The target is a MarR family transcriptional regulator from an unclassified Streptomyces.

Target sequence: MNRITPRQWAILEALRDHLAECGVGLTVRELGERVGLASSSSASHRLHRLEAARLLTRSGREWTTVTLTGAAVKLLAHRPLVGSRRVV

Starting binder: MSEEERAELLKEIKESLRELAKRRKENHKMFKEAGLLKEKHFENFEFHEKIMKKVEKTETLEELLEVLEKAREEKPETAPFFMGALRELRSQ

This is the structural model for those sequences.
């Protein structure tokens, strides 16, 4: 995966926040609502693409069992800014 | 529900909560080392650990459910942790 899209960043950030606070992933529906996706199938497709890119893993079948990989954590920690300036 | 079924359900809920707590600890450590946590994440992590200690002490399904309901009332933003365990049970 050569570039992370804005939607993919939003998904990674929503999962980071929920995993950090609650220790579980979001359902497909909850994720779609948080990141502004109109359908569960669109949210599911994006989750599968991130998993295929090895940014997500699951311990079970449901997406609530998801975790971020070390690669995803590094991306979040060193996120490049595009179209915005970091002020602080 | 029979006494045997209630005891098995209690065991299954506890096992599910333990697995979720293990994953939460691993995620928390990873995000902490990367500098990705806010103060609320530390506070909620400590709350979940406190609730897990109470969960481990329960001996009946009624006691377990009461612990979870009181936790939901005390700190509603943390409810998704134990709802995850209940969702896994519902899938059986």
């Amino acid at each position: 995966m050569n570039r992370i899209t804005p939607r993919q960043w939003a998904i990674l950030e929503a999962l980071r926040d929920h995993l950090a606070e609650c220790g579980v992933g979001l359902t497909v529906r909850e994720l779609g609502e948080r990141v502004g996706l109109a359908s569960s199938s669109s949210a599911s497709h994006r989750l599968h693409r991130l998993e295929a890119a090895r940014l997500l893993t699951r311990s079970g079948r449901e997406w609530t069992t998801v975790t971020l990989t070390g690669a995803a954590v590094k991306l979040l920690a060193h996120r490049p800014l595009v179209g915005s300036r970091r002020v602080v | 529900m029979s006494e045997e079924e209630r005891a098995e359900l209690l065991k299954e809920i506890k096992e599910s909560l333990r697995e979720l707590a293990k994953r939460r600890k691993e995620n928390h450590k990873m995000f902490k080392e990367a500098g990705l946590l806010k103060e609320k994440h530390f506070e909620n992590f400590e709350f979940h650990e406190k609730i897990m200690k109470k969960v481990e002490k329960t001996e009946t399904l009624e006691e377990l459910l009461e612990v979870l309901e009181k936790a939901r009332e005390e700190k509603p933003e943390t409810a998704p942790f134990f709802m995850g365990a209940l969702r896994e049970l519902r899938s059986q």

All structures and changes in binding described here are computed predictions, not laboratory measurements.

## Trial 1: F31W/H41R

Binder F31, in helix 1, packs against target R16, L19, A20, L68 and V73, while binder H41, in helix 2, meets target A20 and E21. What does F31W/H41R do?

It greatly underperforms in silico, so the starting binder remains the reference, the best design so far. No reliable binding pose emerges. Tryptophan may be too bulky here, though arginine could also be responsible.

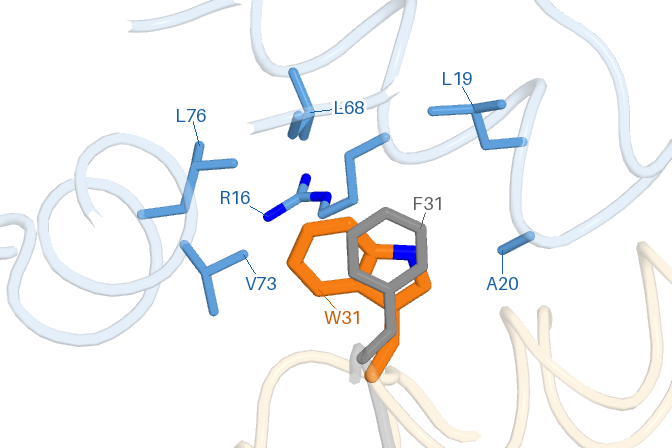
F31W near target R16, L19, A20, L68 and V73, with the old side chain gray, the new one orange and target residues blue. Only one of the repeated predictions is pictured each time, with dashes for its possible hydrogen bonds; the text goes by what most predictions agree on, which may be fewer bonds.

## Trial 2: K40S

Binder K40, in helix 2, only grazes target E21. Does removing its charge with K40S matter?

Computed binding is about unchanged, and the reference stays. Serine also grazes target E21, suggesting that lysine's charge adds little. Binder H48 loses its hydrogen bond to that glutamate's backbone.

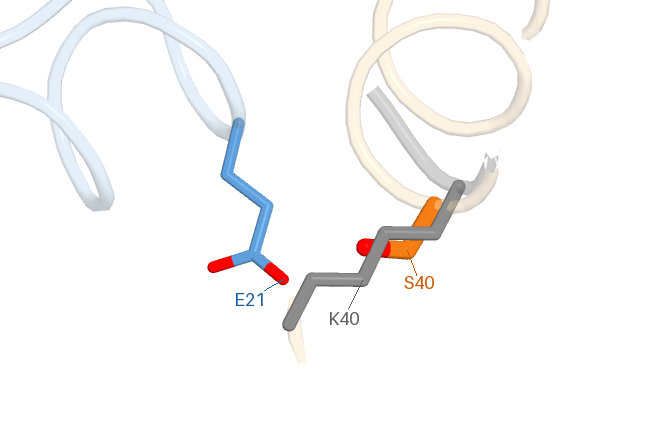
K40S beside target E21.

## Trial 3: P80M

In helix 4, binder P80 brushes target H18. What comes of the longer, flexible side chain of P80M?

The prediction is level with the reference, which is kept. Methionine still only brushes target H18, so its reach apparently goes unused. Binder L20 loses its packing against target V24.

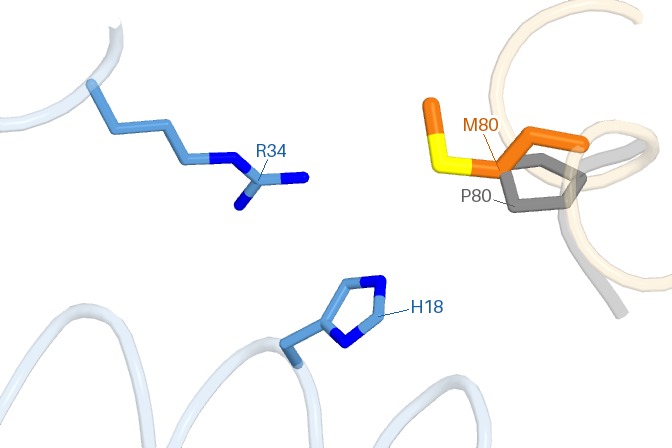
P80M near target H18 and R34, with the old binder overlaid on the new pose.

## Trial 4: N27S/E77Y

Binder N27, in helix 1, rests against target L19, and binder E77, in helix 4, skims target C22. How does N27S/E77Y fare?

It roughly ties in silico and is not kept. Serine preserves the contact with target L19, suggesting that a small residue suffices, while tyrosine finds no lasting partner.

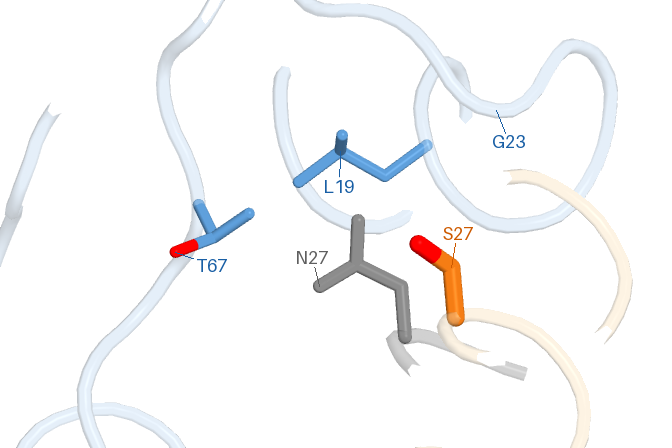
N27S with target L19, G23 and T67.

## Trial 5: H41Y

Binder H41 lies against target A20 and E21. What happens when H41Y enlarges its ring?

Computed binding goes down, and histidine stays. Tyrosine touches the same residues, but the binder shifts. Its R23 gains target T67, while its R24, N27 and N44 lose packing with target C22, L19 and E21, respectively. The larger ring may fit only by displacing the binder.

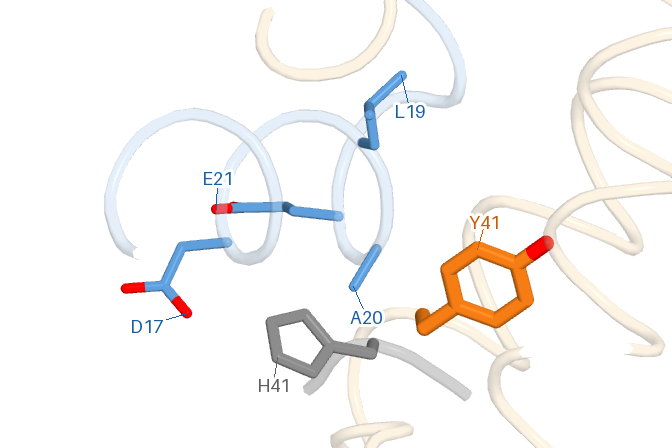
H41Y with target D17, L19, A20 and E21.

## Trial 6: F81I

Binder F81, in helix 4, has marginal contact with target C22 and V24. Does F81I, trading a ring for a branched chain, change anything?

Predicted binding holds about steady, and the reference stands. Isoleucine settles against target C22, a contact that apparently adds little.

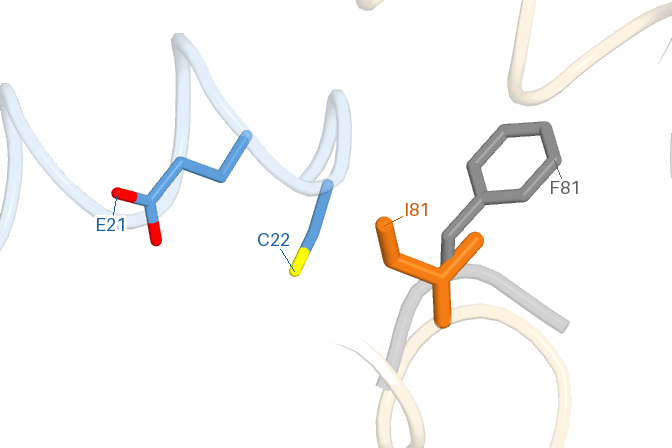
F81I near target E21 and C22, with the old binder overlaid on the new pose.

## Trial 7: R24P/L37T

Binder R24, in helix 1, lies along target C22 and G23. Binder L37, in the following loop, grazes target A20. What follows from R24P/L37T?

The pair comes out far behind in the prediction and is dropped. The binder cannot be placed reliably. Proline lacks a backbone NH and may disrupt helix 1, but its effect cannot be separated from threonine's.

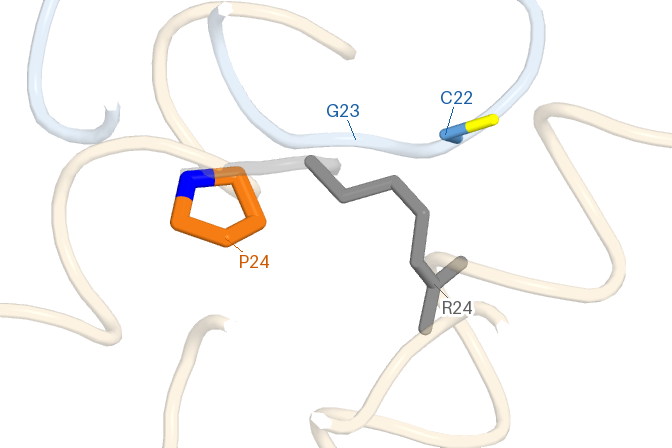
R24P beside target C22 and G23.

## Trial 8: N27R/F81Y

Binder N27 touches target L19, while binder F81 just reaches target C22 and V24. What is the effect of N27R/F81Y?

Computed binding hardly moves, so neither substitution is kept. Arginine contacts target L19 and G23, hydrogen-bonding to the latter's backbone, and tyrosine grazes target C22. Binder L36 gains target R16, but binder R24 and N44 lose their packing, so gains and losses may cancel.

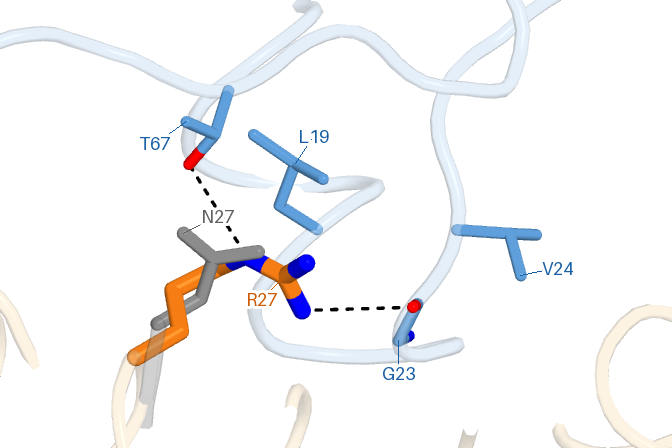
N27R with target L19, G23, V24 and T67.

## Trial 9: F31Y/A34M

Binder F31 sits among target R16, L19, A20, L68 and V73. A helical turn later, binder A34 skims target V73 and A77. How does F31Y/A34M compare?

It is predicted to diminish binding sharply and is discarded. With no dependable pose, the cause is uncertain: tyrosine may bury an unpaired hydroxyl, or methionine may crowd the interface.

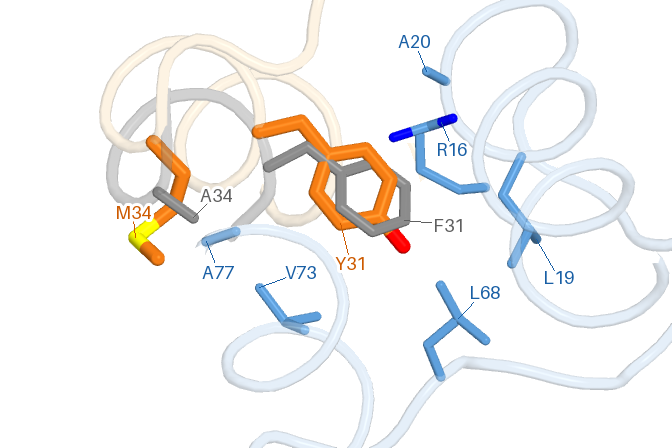
F31Y/A34M with target R16, L19, A20, L68, V73 and A77.

## Trial 10: R24K/L37F

Binder R24 contacts target C22 and G23, and binder L37 brushes target A20. What about R24K/L37F, which preserves charge at one site and hydrophobicity at the other?

It underperforms in silico, leaving the reference in place. No trustworthy pose shows why, though shape may matter at either position.

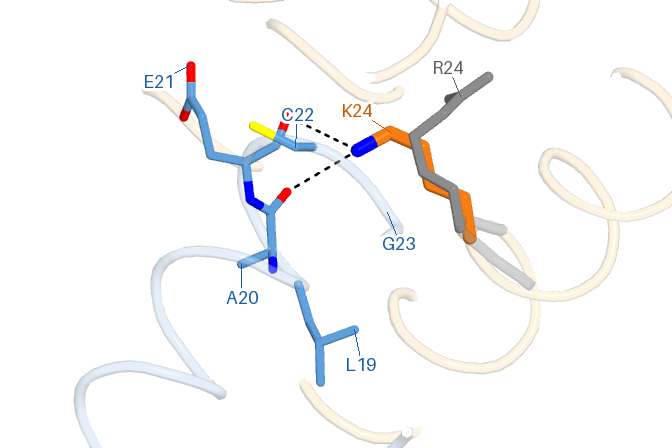
R24K with target L19, A20, E21, C22 and G23.

## Trial 11: T60S/S91E

Neither binder T60, in a loop, nor binder S91, in helix 4, consistently touches the target. Does T60S/S91E make a difference?

It comes out ahead in the prediction and becomes the reference. Neither new residue engages the target. Binder N44 gains a hydrogen bond to the backbone of target E21, while binder L20, R24 and N27 lose packing with target V24, C22 and L19, respectively. These contacts do not clearly explain the gain.

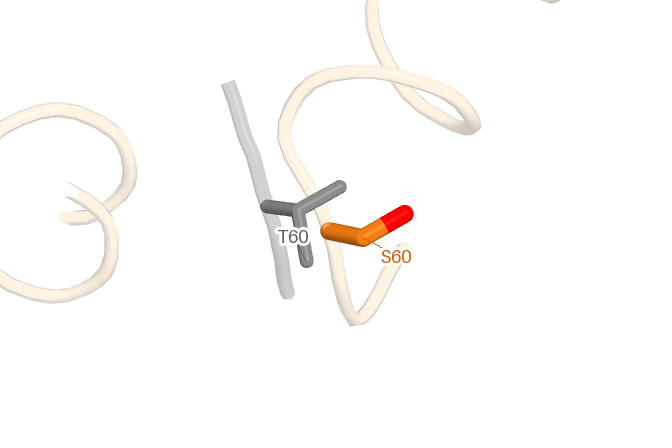
T60S, with no target residue near enough to draw.

## Trial 12: L36F

From the loop after helix 1, binder L36 rests on target V73, L76 and A77. What does an aromatic ring, L36F, do here?

Computed binding goes up, and L36F joins the reference. Phenylalanine keeps those contacts and adds target R16, which binder F31 now also packs against. The broad ring probably spans the hydrophobic patch and the arginine side chain better than leucine.

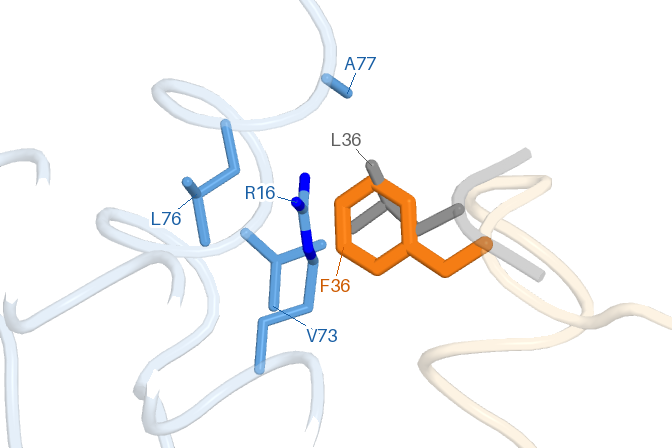
L36F with target R16, V73, L76 and A77.

## Trial 13: F36V/L37D

Binder F36 covers target R16, V73, L76 and A77, while its neighbor L37 skims target A20. Where does F36V/L37D land?

It falls far behind in the prediction and is dropped. Valine loses target V73, and aspartate has no steady partner. Binder R23 loses its hydrogen bond to target S59, and binder P80 its packing with target H18. Reduced coverage and a charge beside the hydrophobic patch could both contribute.

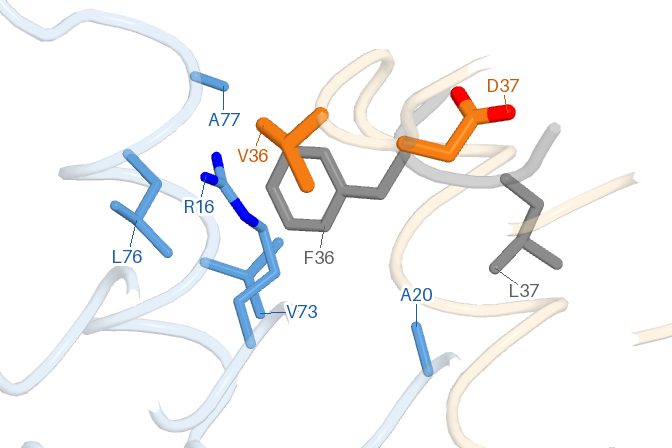
F36V/L37D with target R16, A20, V73, L76 and A77.

## Trial 14: E19K/A21F

Binder E19 and A21, in helix 1, make no sustained target contact. What happens when E19K/A21F reverses a charge and adds a ring?

The pair outperforms in silico and is carried forward. Neither new residue contacts the target steadily, although binder R24 regains target C22. The effect may be indirect, and neither substitution can be credited alone.

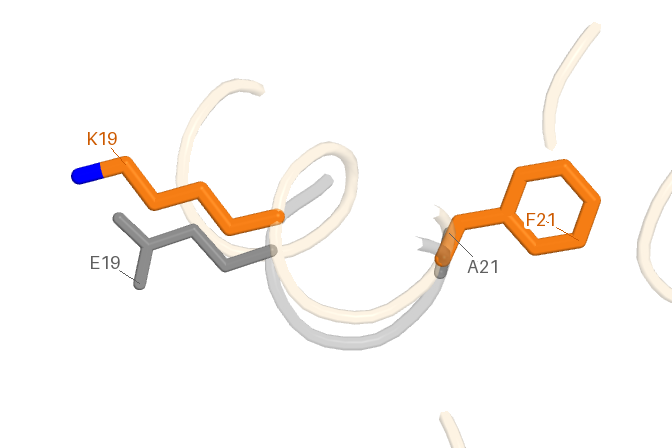
E19K/A21F, with no target residue near enough to draw.

## Trial 15: A34T/L37K

Binder A34 lightly touches target V73 and A77, as binder L37 does target A20. How does the more polar A34T/L37K perform?

Computed binding drops steeply, and the reference holds. Threonine packs against target V73, while lysine finds no stable contact. Binder R24 gains hydrogen bonds to the backbone of target L19, A20 and E21, but binder R23, R24 and F36 lose packing with target S59, C22 and V73, respectively. The added bonds apparently cannot compensate.

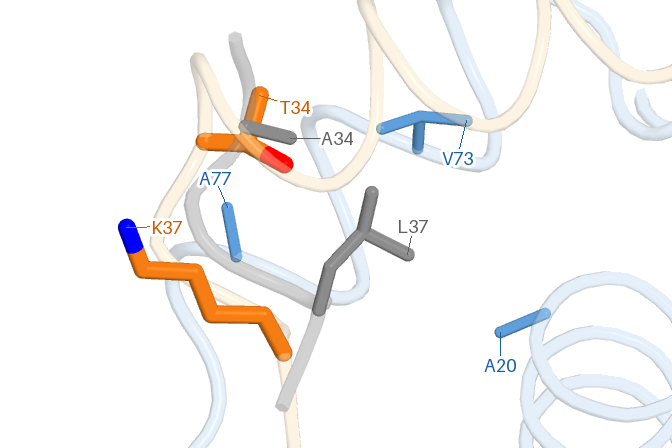
A34T/L37K with target A20, V73 and A77.

## Trial 16: F36W/H41V

Binder F36 meets target R16, V73, L76 and A77, and binder H41 meets target A20 and E21. What if F36W/H41V enlarges one and shrinks the other?

This design underperforms heavily in silico and is set aside. Tryptophan loses target A77, while valine keeps histidine's partners. So small a contact change leaves the drop largely unexplained.

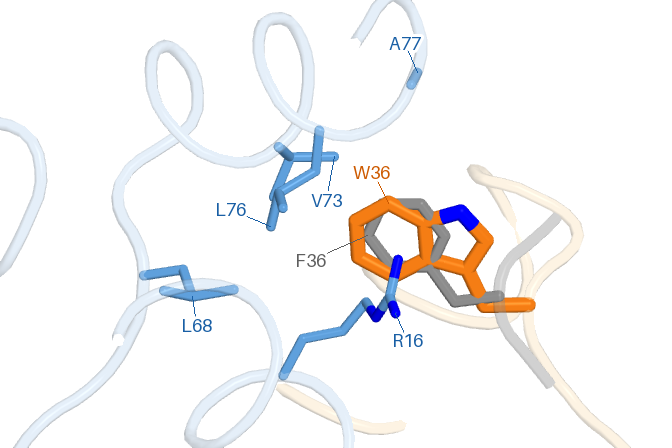
F36W with target R16, L68, V73, L76 and A77.

## Trial 17: F36D

Binder F36 touches the target's positive R16 as well as its V73, L76 and A77. What does a negative charge, F36D, bring?

It is predicted to diminish binding, so phenylalanine stays. Aspartate forms a salt bridge with target R16 but gives up the hydrophobic contacts, and binder F31 loses target L68. Binder R24 gains a hydrogen bond to the backbone of target E21. Nonpolar coverage seems worth more than these polar gains.

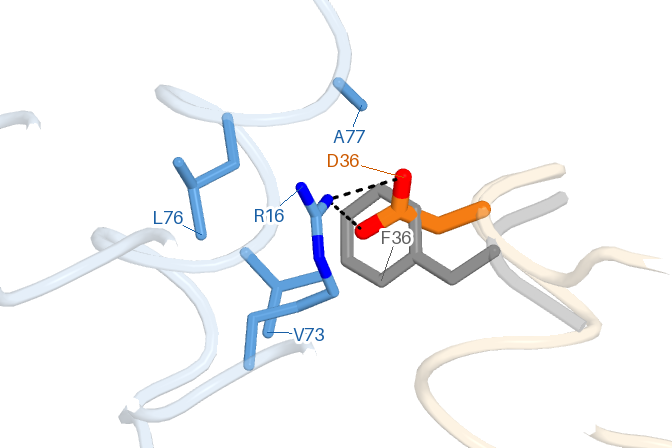
F36D with target R16, V73, L76 and A77.

## Trial 18: L37I

Binder L37 only just reaches target A20. Does moving its branch point with L37I matter?

The prediction is essentially a draw, and leucine is retained. Isoleucine makes the same glancing contact, suggesting that a hydrophobic residue of similar size is tolerated.

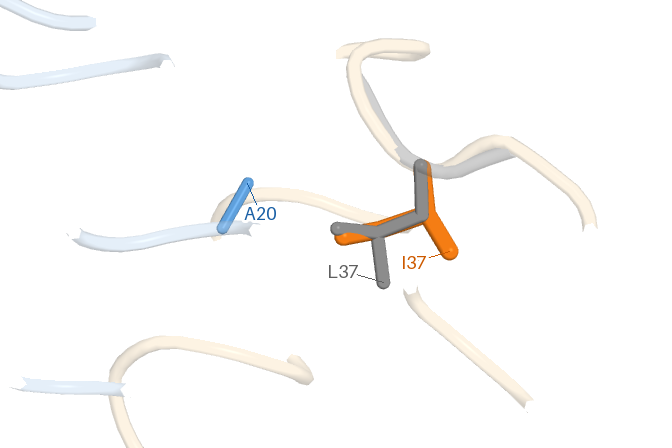
L37I beside target A20.

## Trial 19: F31Y/N44P

Binder F31 nestles among target R16, L19, A20, L68 and V73, while binder N44, in helix 2, hydrogen-bonds to the backbone of target E21. What results from F31Y/N44P?

Computed binding goes far down, and the reference is unchanged. Tyrosine loses target R16, and proline only grazes target E21. That glutamate gains a salt bridge with binder K40 and a backbone hydrogen bond with binder R24, which loses target C22. The hydroxyl may fit poorly, or proline may distort helix 2.

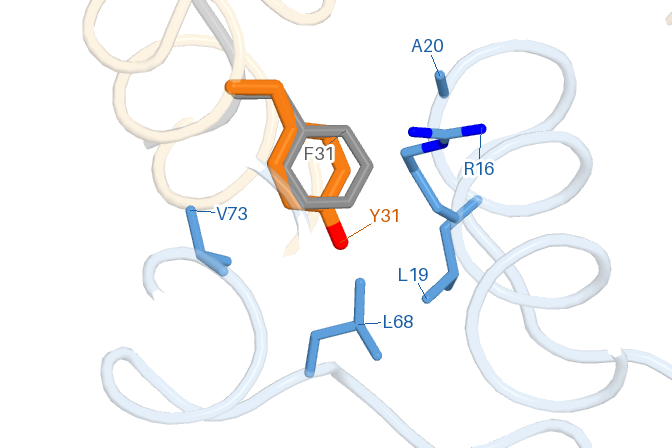
F31Y with target R16, L19, A20, L68 and V73.

## What this target wants

The best design carries E19K/A21F/L36F/T60S/S91E and comes out far ahead of the start in the prediction, with a confidently modelled interface.

Final binder: MSEEERAELLKEIKESLRKLFKRRKENHKMFKEAGFLKEKHFENFEFHEKIMKKVEKTESLEELLEVLEKAREEKPETAPFFMGALRELREQ

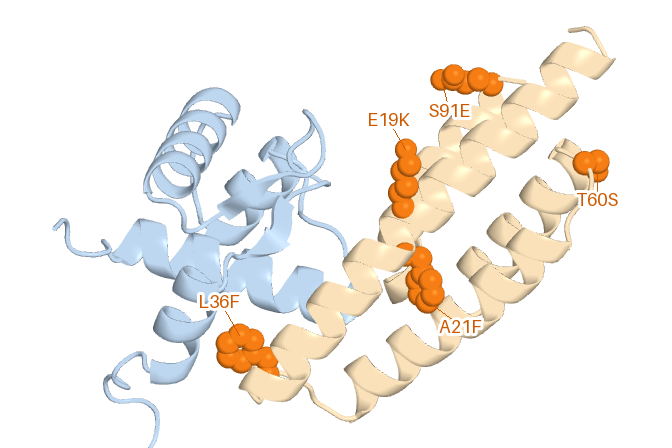
The final complex, with the target pale blue, the binder pale orange and side chains that differ from the start as orange spheres.

The predictions favor phenylalanine at binder positions 31 and 36, together covering target R16 and the hydrophobic L19, A20, L68, V73, L76 and A77, with binder M30 also on target V73. Evidence is clearest at position 36, where phenylalanine beats leucine and aspartate in single substitutions.

Alongside, binder H41 packs against target A20 and E21 and is preferred to tyrosine. Binder N44 and R23 supply hydrogen bonds to the target's E21 backbone and S59, respectively. Binder L20, R24, H48 and P80 complete the interface around target H18 and C22 through V24.

The predictions disfavor trading hydrophobic coverage for polar contacts. They also suggest avoiding larger rings at binder position 31, prolines at helical positions 24 and 44, bulkier residues at 34, and polar or aromatic residues at 37, although these appear only in paired substitutions.